Mutating a minibinder against a MarR family regulator

The target is a DNA-binding MarR family transcriptional regulator from Hyphomicrobiales.

Target sequence: MSENSAQTGATRELLRPRAIFFLNQANHAVRSRFEAALSEVEMTAIQYTVLSVIGRHDGLSSAELSRRFFVTPQTMNELIAGLQRRNLIVRTADPANKRILRMSVTAEGRELLRQCDELADRIERDVFRNMSDEEYHMLARLTRQLAHELRTRNETEA

Starting binder, a 92-residue minibinder: MSDFDADKFSAEEIKALVALTFTIIREYQKAMKFFDRLIAIAGAKDDDDDEVKELFKMRLKTAQGFDKQQNAVNEILNRIFDALEEEEEEEQ

Modelled complex:
């Protein structure tokens, strides 16, 4: 008496990991490398992202940033205070409502962003160095499509 | 490294190894959020460049520890997945 090879194959096929397993593994590996590189310039990933958003959207308030990053106002104020202490941002009163402080990136902040962007570019090239251009662009397209679709479903399923 | 046979792993053991990889990533994320929080607090204070630098060093060492654990489990799982793929090719 022996087990059927087709029956064994079907059972083991049910054990194959889902695509989300590999997606999670790859995302972790890439983020870990990026975060290690950022630590060399004394930046966390959230500090870099916050500074970058301020640089792209001059004049954001702390409250607007808290909502974008889904963190408490206290956590955001601590992140901002650290960036300001390093002279990476400045805060100025809104001309129309002086109770609101608007943030801008300093020249030092722009230079640090440039260094972090160069680190990100190097990580991108290194991580994907063994992919063909076709493979790289297909991966980017498919993951972007998935993320967009899921955001759309969340907005309509509230 | 060590010789192993994918066929000696039961379905329950394979599922446990997969679950372990998710647990390692989740604990990594918790640890990194903890360090990021400490770094934000320390960075907001007047005087502690040395404390912030030490926190980044500790963060990196912690991340490297999790990377070692993840790599070890992934090595086992990748050999199992490769063996399962080879069995499928032989059945054709």

Every structure and binding outcome here is a computed prediction, and nothing has been measured.

F22Y+D36G+F56L versus the starting design: predicted binding is far worse. In the starting design, F22 on the binder's first helix packs against target F21 and N24, and D36 lies against target T44. F56, on the second helix, covers target S39, E42, M43 and T44. The variant has no reliable docked arrangement, so its contacts cannot be read. Leucine may cover that patch less well and glycine may loosen the helix, but neither effect is isolated. The starting design stays.

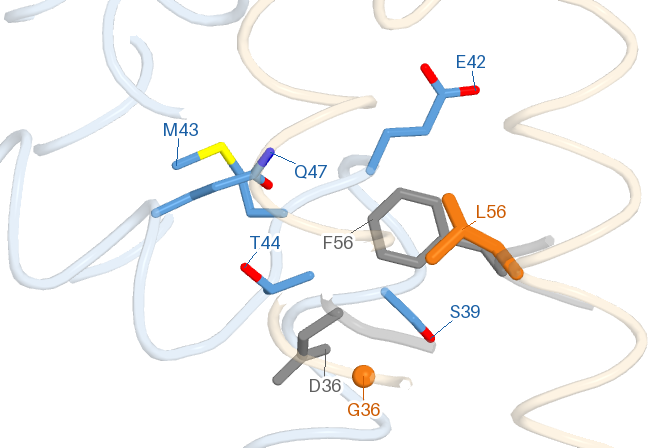
F56L and D36G, laid onto the earlier design's pose near target S39, E42, M43 and T44, with old side chains gray, new ones orange and target residues blue. The close-ups each come from a single predicted structure, whose polar contacts are dashed; a bond that most other predictions lack is treated as absent in the text.

The Y28F+K53L change seems to hurt predicted binding badly. Binder Y28 packs against target H28 and hydrogen-bonds to target E35, while binder K53 rests against target E42. Phenylalanine keeps the ring but lacks the hydroxyl, and leucine removes a positive charge beside an acid. Either loss could matter, though the complex is again too uncertain to show which. Neither mutation is kept.

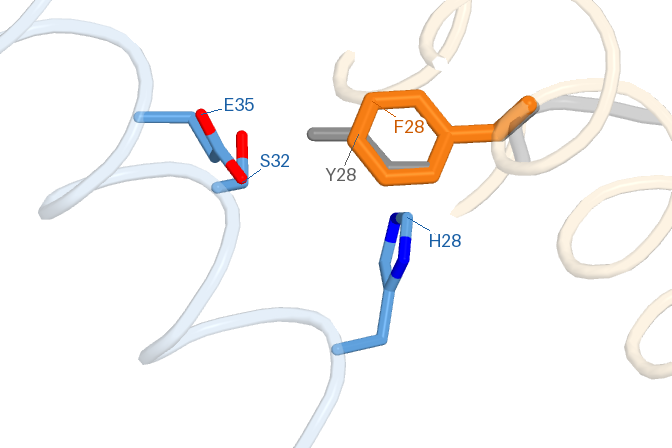
Y28F with target H28, S32 and E35.

The binder with F22N+G43Q is predicted to outbind the starting design. G43, late in the binder's first helix, only grazes target G82 and R85. Glutamine reaches out to hydrogen-bond with target Q47 and the backbone of target E42. N22 gives up the phenylalanine's packing and just brushes target F21, N24 and Q25. Elsewhere, binder Q70 gains a hydrogen bond to target Q25, and binder D49 comes close to the like-charged target E42. The new hydrogen bonds plausibly outweigh the costs, and the pair goes forward as the best design so far.

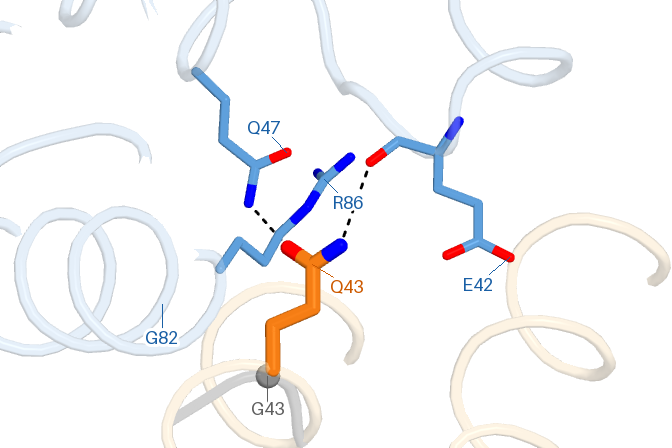
G43Q with target E42, Q47, G82 and R86.

R37H+K53E versus the best design so far: predicted binding is worse. R37, on the binder's first helix, forms a salt bridge with target E78 and a hydrogen bond with target T75. The shorter, mostly neutral histidine makes neither. E53 puts a negative charge beside target E42 and largely loses the contact that lysine had. Removing positive charge from an acidic surface is a likely cause, even though binder D49 also moves away from target E42. The variant is dropped.

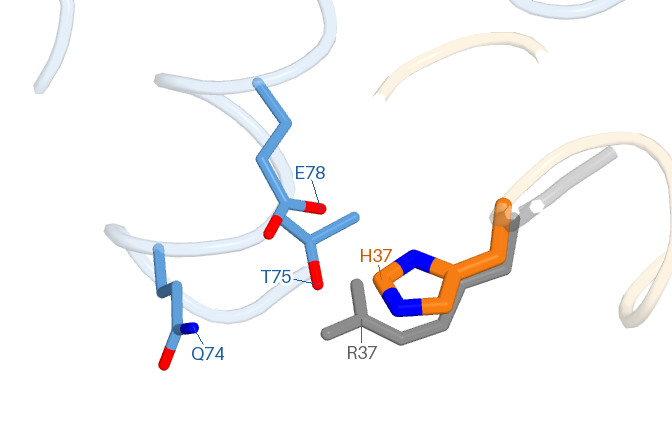
R37H with target Q74, T75 and E78.

The Y28D+K45E change seems to hurt in the prediction. Binder D28 still touches target H28 and now hydrogen-bonds to it, but the tyrosine's bond to target E35 is gone. Binder position 45 loses its backbone hydrogen bond to target R85. Further off, binder Q70 lets go of target Q25, and binder E87 loses a salt bridge to target R12. With losses this scattered, no single cause stands out, and both mutations are discarded.

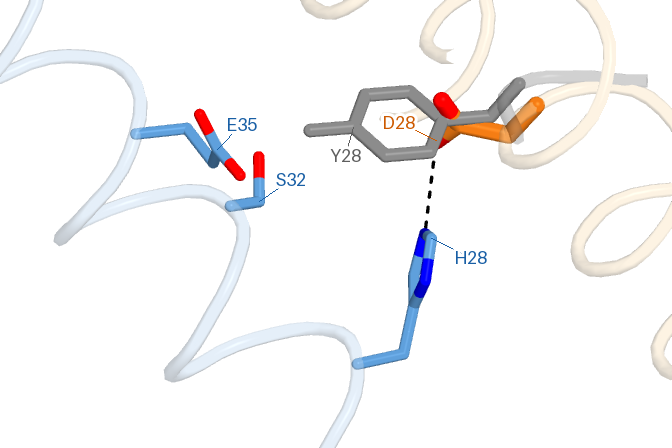
Y28D with target H28, S32 and E35.

The binder with V18M+A40I+A44G is expected to outbind the best design so far. All three mutations sit on the binder's first helix. The longer M18 keeps valine's contact with target F21 and extends to target P17. I40 packs against target E78 and L79, which alanine only skimmed. G44 gives up alanine's packing on target E78 and A81, while binder I25 gains contact with target Q25. Better hydrophobic filling at 18 and 40 is a reasonable explanation, although the glycine's share is unknown. This becomes the best design so far.

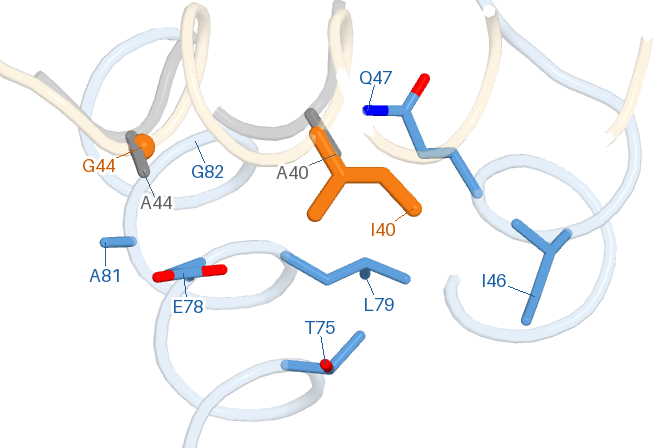
A40I and A44G with target Q47, T75, E78, L79 and A81.

M18S+M32F+I41L versus the best design so far: computed binding is worse. Binder S18 loses methionine's packing on target P17 and retains only a faint contact with target F21. The other mutations add contacts: binder F32 lies against target E35, and L41 packs on target E78 with a backbone hydrogen bond to target R85. Binder I40 and Q43 also pick up bonds to target R85 and R86, respectively. These additions do not rescue the variant, which suggests that covering the hydrophobic target P17 and F21 matters more. It is set aside.

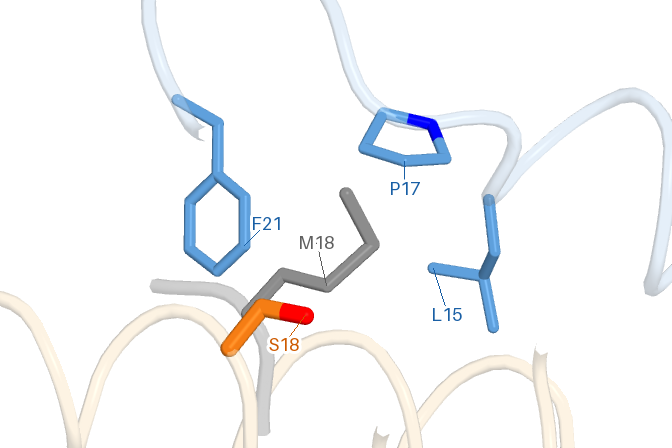
M18S with target L15, P17 and F21.

The M18V+I40A+G44K change seems to hurt predicted binding severely. Binder positions 18 and 40 return to their starting residues, giving up target P17 and the close packing on target E78 and L79. Binder I25 also loses target Q25. K44 packs on target A81 and makes a backbone hydrogen bond to target R85, but brings a positive charge near that arginine. The result fits the value of larger hydrophobic residues at 18 and 40, though the lysine may carry its own cost. M18, I40 and G44 stay.

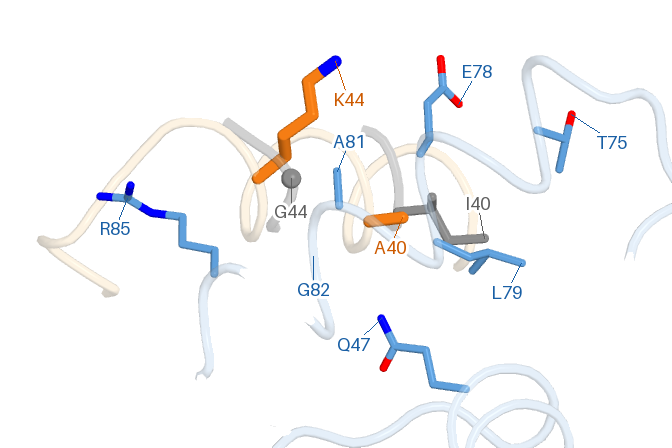
I40A and G44K with target Q47, E78, L79, A81 and R85.

The binder with A11V+R37D is predicted to roughly match the best design so far. Near the start of the binder's first helix, V11 packs on target T11 and L15 where alanine touched target L14. Binder R37 only grazes target T75 in the current model, and D37 has no persistent contact. Arginine at 37 therefore looks dispensable in this background, which hints that K53E contributed to the earlier R37H+K53E decline. Neither mutation is adopted.

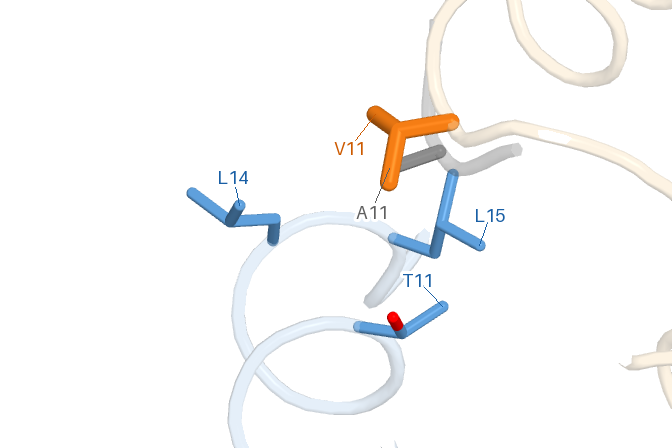
A11V with target T11, L14 and L15.

Y28W+E87N versus the best design so far: predicted binding is about equal. Binder W28 loses the hydrogen bond to target E35 but spreads over target H28, R31, S32 and E35. Broader packing may compensate, so that bond does not appear essential. E87, near the binder's C-terminus, has only a glancing contact with target T8 and R12, leaving asparagine little to lose. Y28 and E87 are retained.

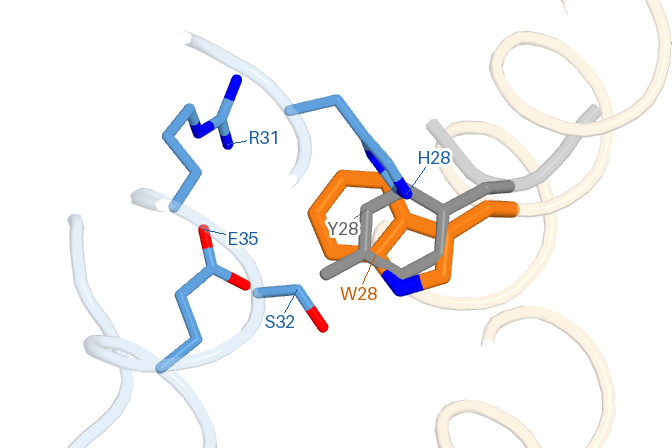
Y28W with target H28, R31, S32 and E35.

The A11D+F56D+Q70Y change seems to do serious harm in the prediction. No dependable complex emerges, so only the earlier contacts offer clues. Binder A11 touches target L14, F56 covers target S39, E42, M43 and T44, and Q70 hydrogen-bonds to target Q25. Aspartate at 56 would replace a broad ring with a small acid beside target E42, making it a natural suspect. A bulky tyrosine at 70 could also disrupt its polar contact. The variant is dropped.

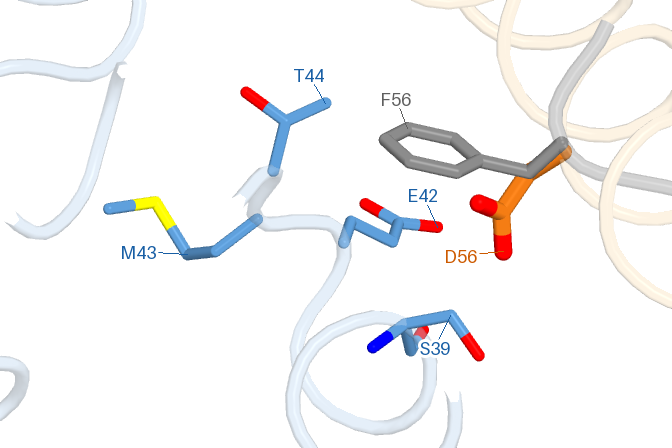
F56D with target S39, E42, M43 and T44.

The binder with D7S+A11D+E88A is expected to bind about as well as the best design so far. Binder position 7, in the N-terminal loop, has no lasting contact before or after. D11 loses target L14, A88 loses target R12, and binder I14 comes off target L15. These contacts near the target's N-terminus apparently contribute little. Since A11D is tolerated here, F56D or Q70Y more likely explains the previous variant. The best design so far is unchanged.

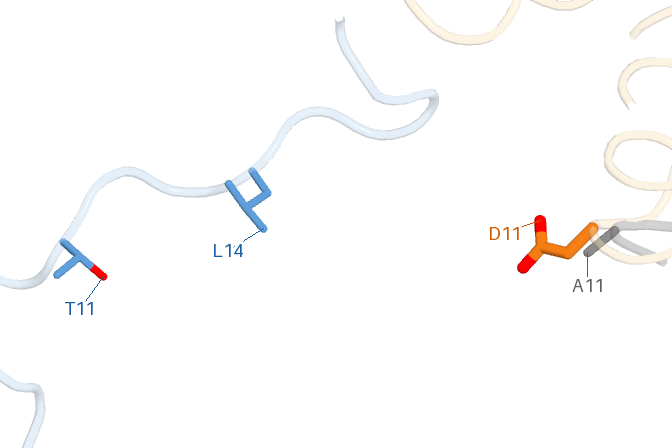
A11D with target T11 and L14.

T21S+D46G+F56W+L60R versus the best design so far: predicted binding is better. Binder S21 keeps threonine's hydrogen bond to target Q25, and loop position 46 remains at the fringe of target R85. Binder W56 covers the same target S39, E42, M43 and T44 with a larger ring. Binder position 60 trades a light touch on target A36 for one on target S39. Meanwhile, binder I39 loses target T44, and Q43 loses its bond to the target E42 backbone. The contacts do not explain the gain, though tryptophan may bury more surface. All four mutations are carried forward.

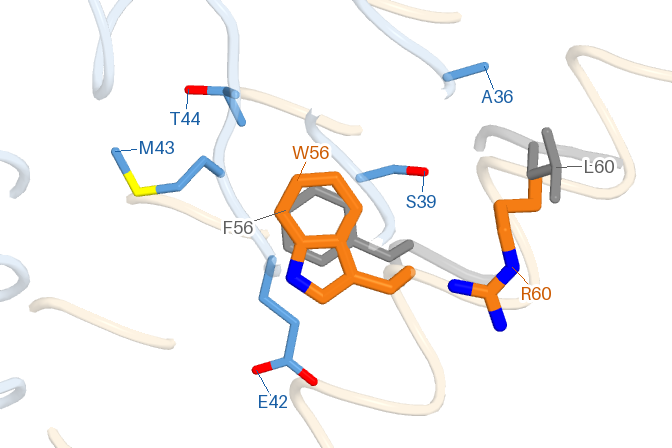
F56W and L60R with target A36, S39, E42, M43 and T44.

The I41V+K61E change seems to do nothing to predicted binding. Binder position 41 only brushes target E78 with either side chain. Position 61, on the binder's second helix, has no stable target contact with either charge. Both appear peripheral, and neither mutation is taken up.

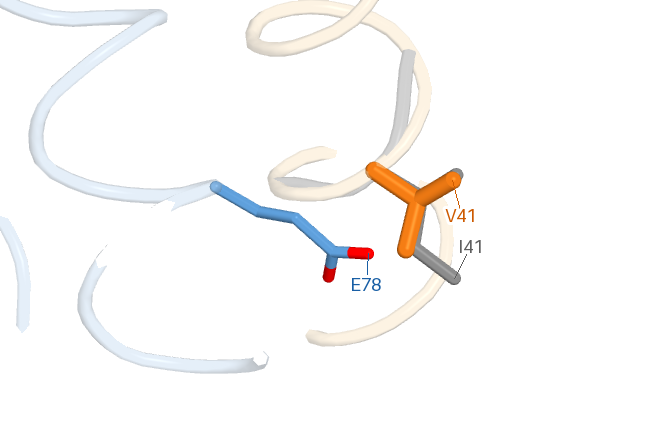
I41V with target E78.

The binder with I14Y+M18N+I25Y+Y28L is predicted to fall far short of the best design so far. These mutations run along the binder's first helix. Y14 still packs on target L15, but the polar N18 loses target P17 and most of its contact with target F21. Y25 and L28 both keep target H28, losing target Q25 and E35, respectively. Binder S21 and N22 also lose their hydrogen bonds to target Q25 and N24, and N22 comes off target F21. Gains at binder Q43, D67 and L77 do not compensate. The helix probably seats less well as a whole, and the variant is discarded.

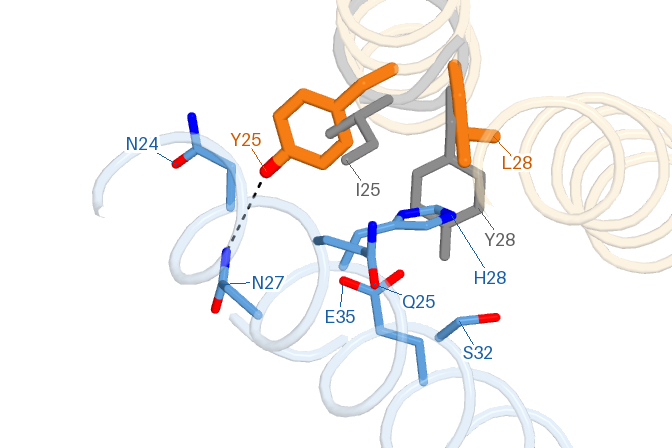
I25Y and Y28L with target N24, Q25, H28, S32 and E35.

A11D+R59K versus the best design so far: predicted binding is about the same. Binder D11 loses alanine's contact with target L15. On the binder's second helix, K59 gives up arginine's salt bridge to target E35 and only skims target T44. Binder E88 also loses a salt bridge to target R16. These charge pairs seem to add little, perhaps because water competes for them. Neither mutation is kept.

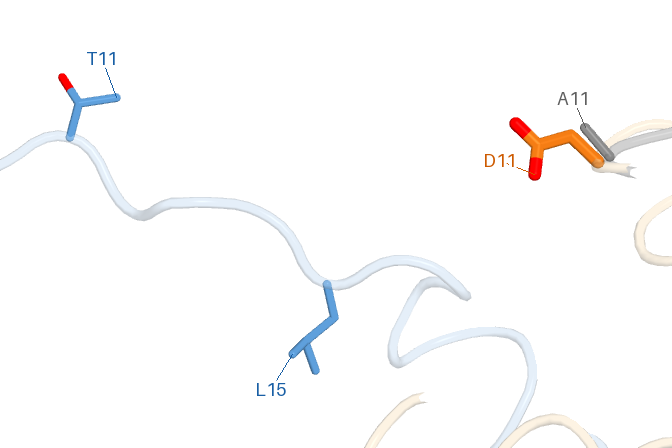
A11D with target T11 and L15.

The best design overall carries V18M+T21S+F22N+A40I+G43Q+A44G+D46G+F56W+L60R. It is predicted to bind far better than the starting design, with a confidently modelled interface.

Final sequence: MSDFDADKFSAEEIKALMALSNTIIREYQKAMKFFDRLIIIAQGKGDDDDEVKELWKMRRKTAQGFDKQQNAVNEILNRIFDALEEEEEEEQ

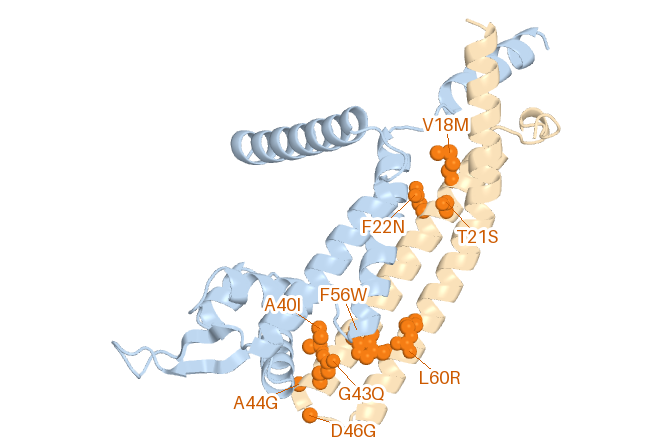
The whole final complex, with the target pale blue, the binder pale orange and the side chains that differ from the start as orange spheres.

The predictions favor a binder that covers three target patches with sizeable hydrophobic side chains, though every mutation was tested in combination. Target P17 and F21 suit a long residue such as binder M18, supported by F81. Target E78 and L79 suit isoleucine at binder position 40. The stretch of target S39, E42, M43 and T44 suits a large aromatic at binder position 56. Between them, binder I25 and a tyrosine or tryptophan at 28 lie against target H28.

The favored polar contacts are largely neutral hydrogen bonds: binder S21, N22, Q70 and N74 to target Q25, and binder Q43 to target Q47. Lysine at binder position 53 complements target E42. Binder positions 7, 11, 37, 41, 59, 61, 87 and 88 tolerate at least some substitutions. The predictions argue against small or polar residues at binder position 18, alanine at 40 with lysine at 44, smaller side chains at 28 or 56, and loss of the positive charge at 53.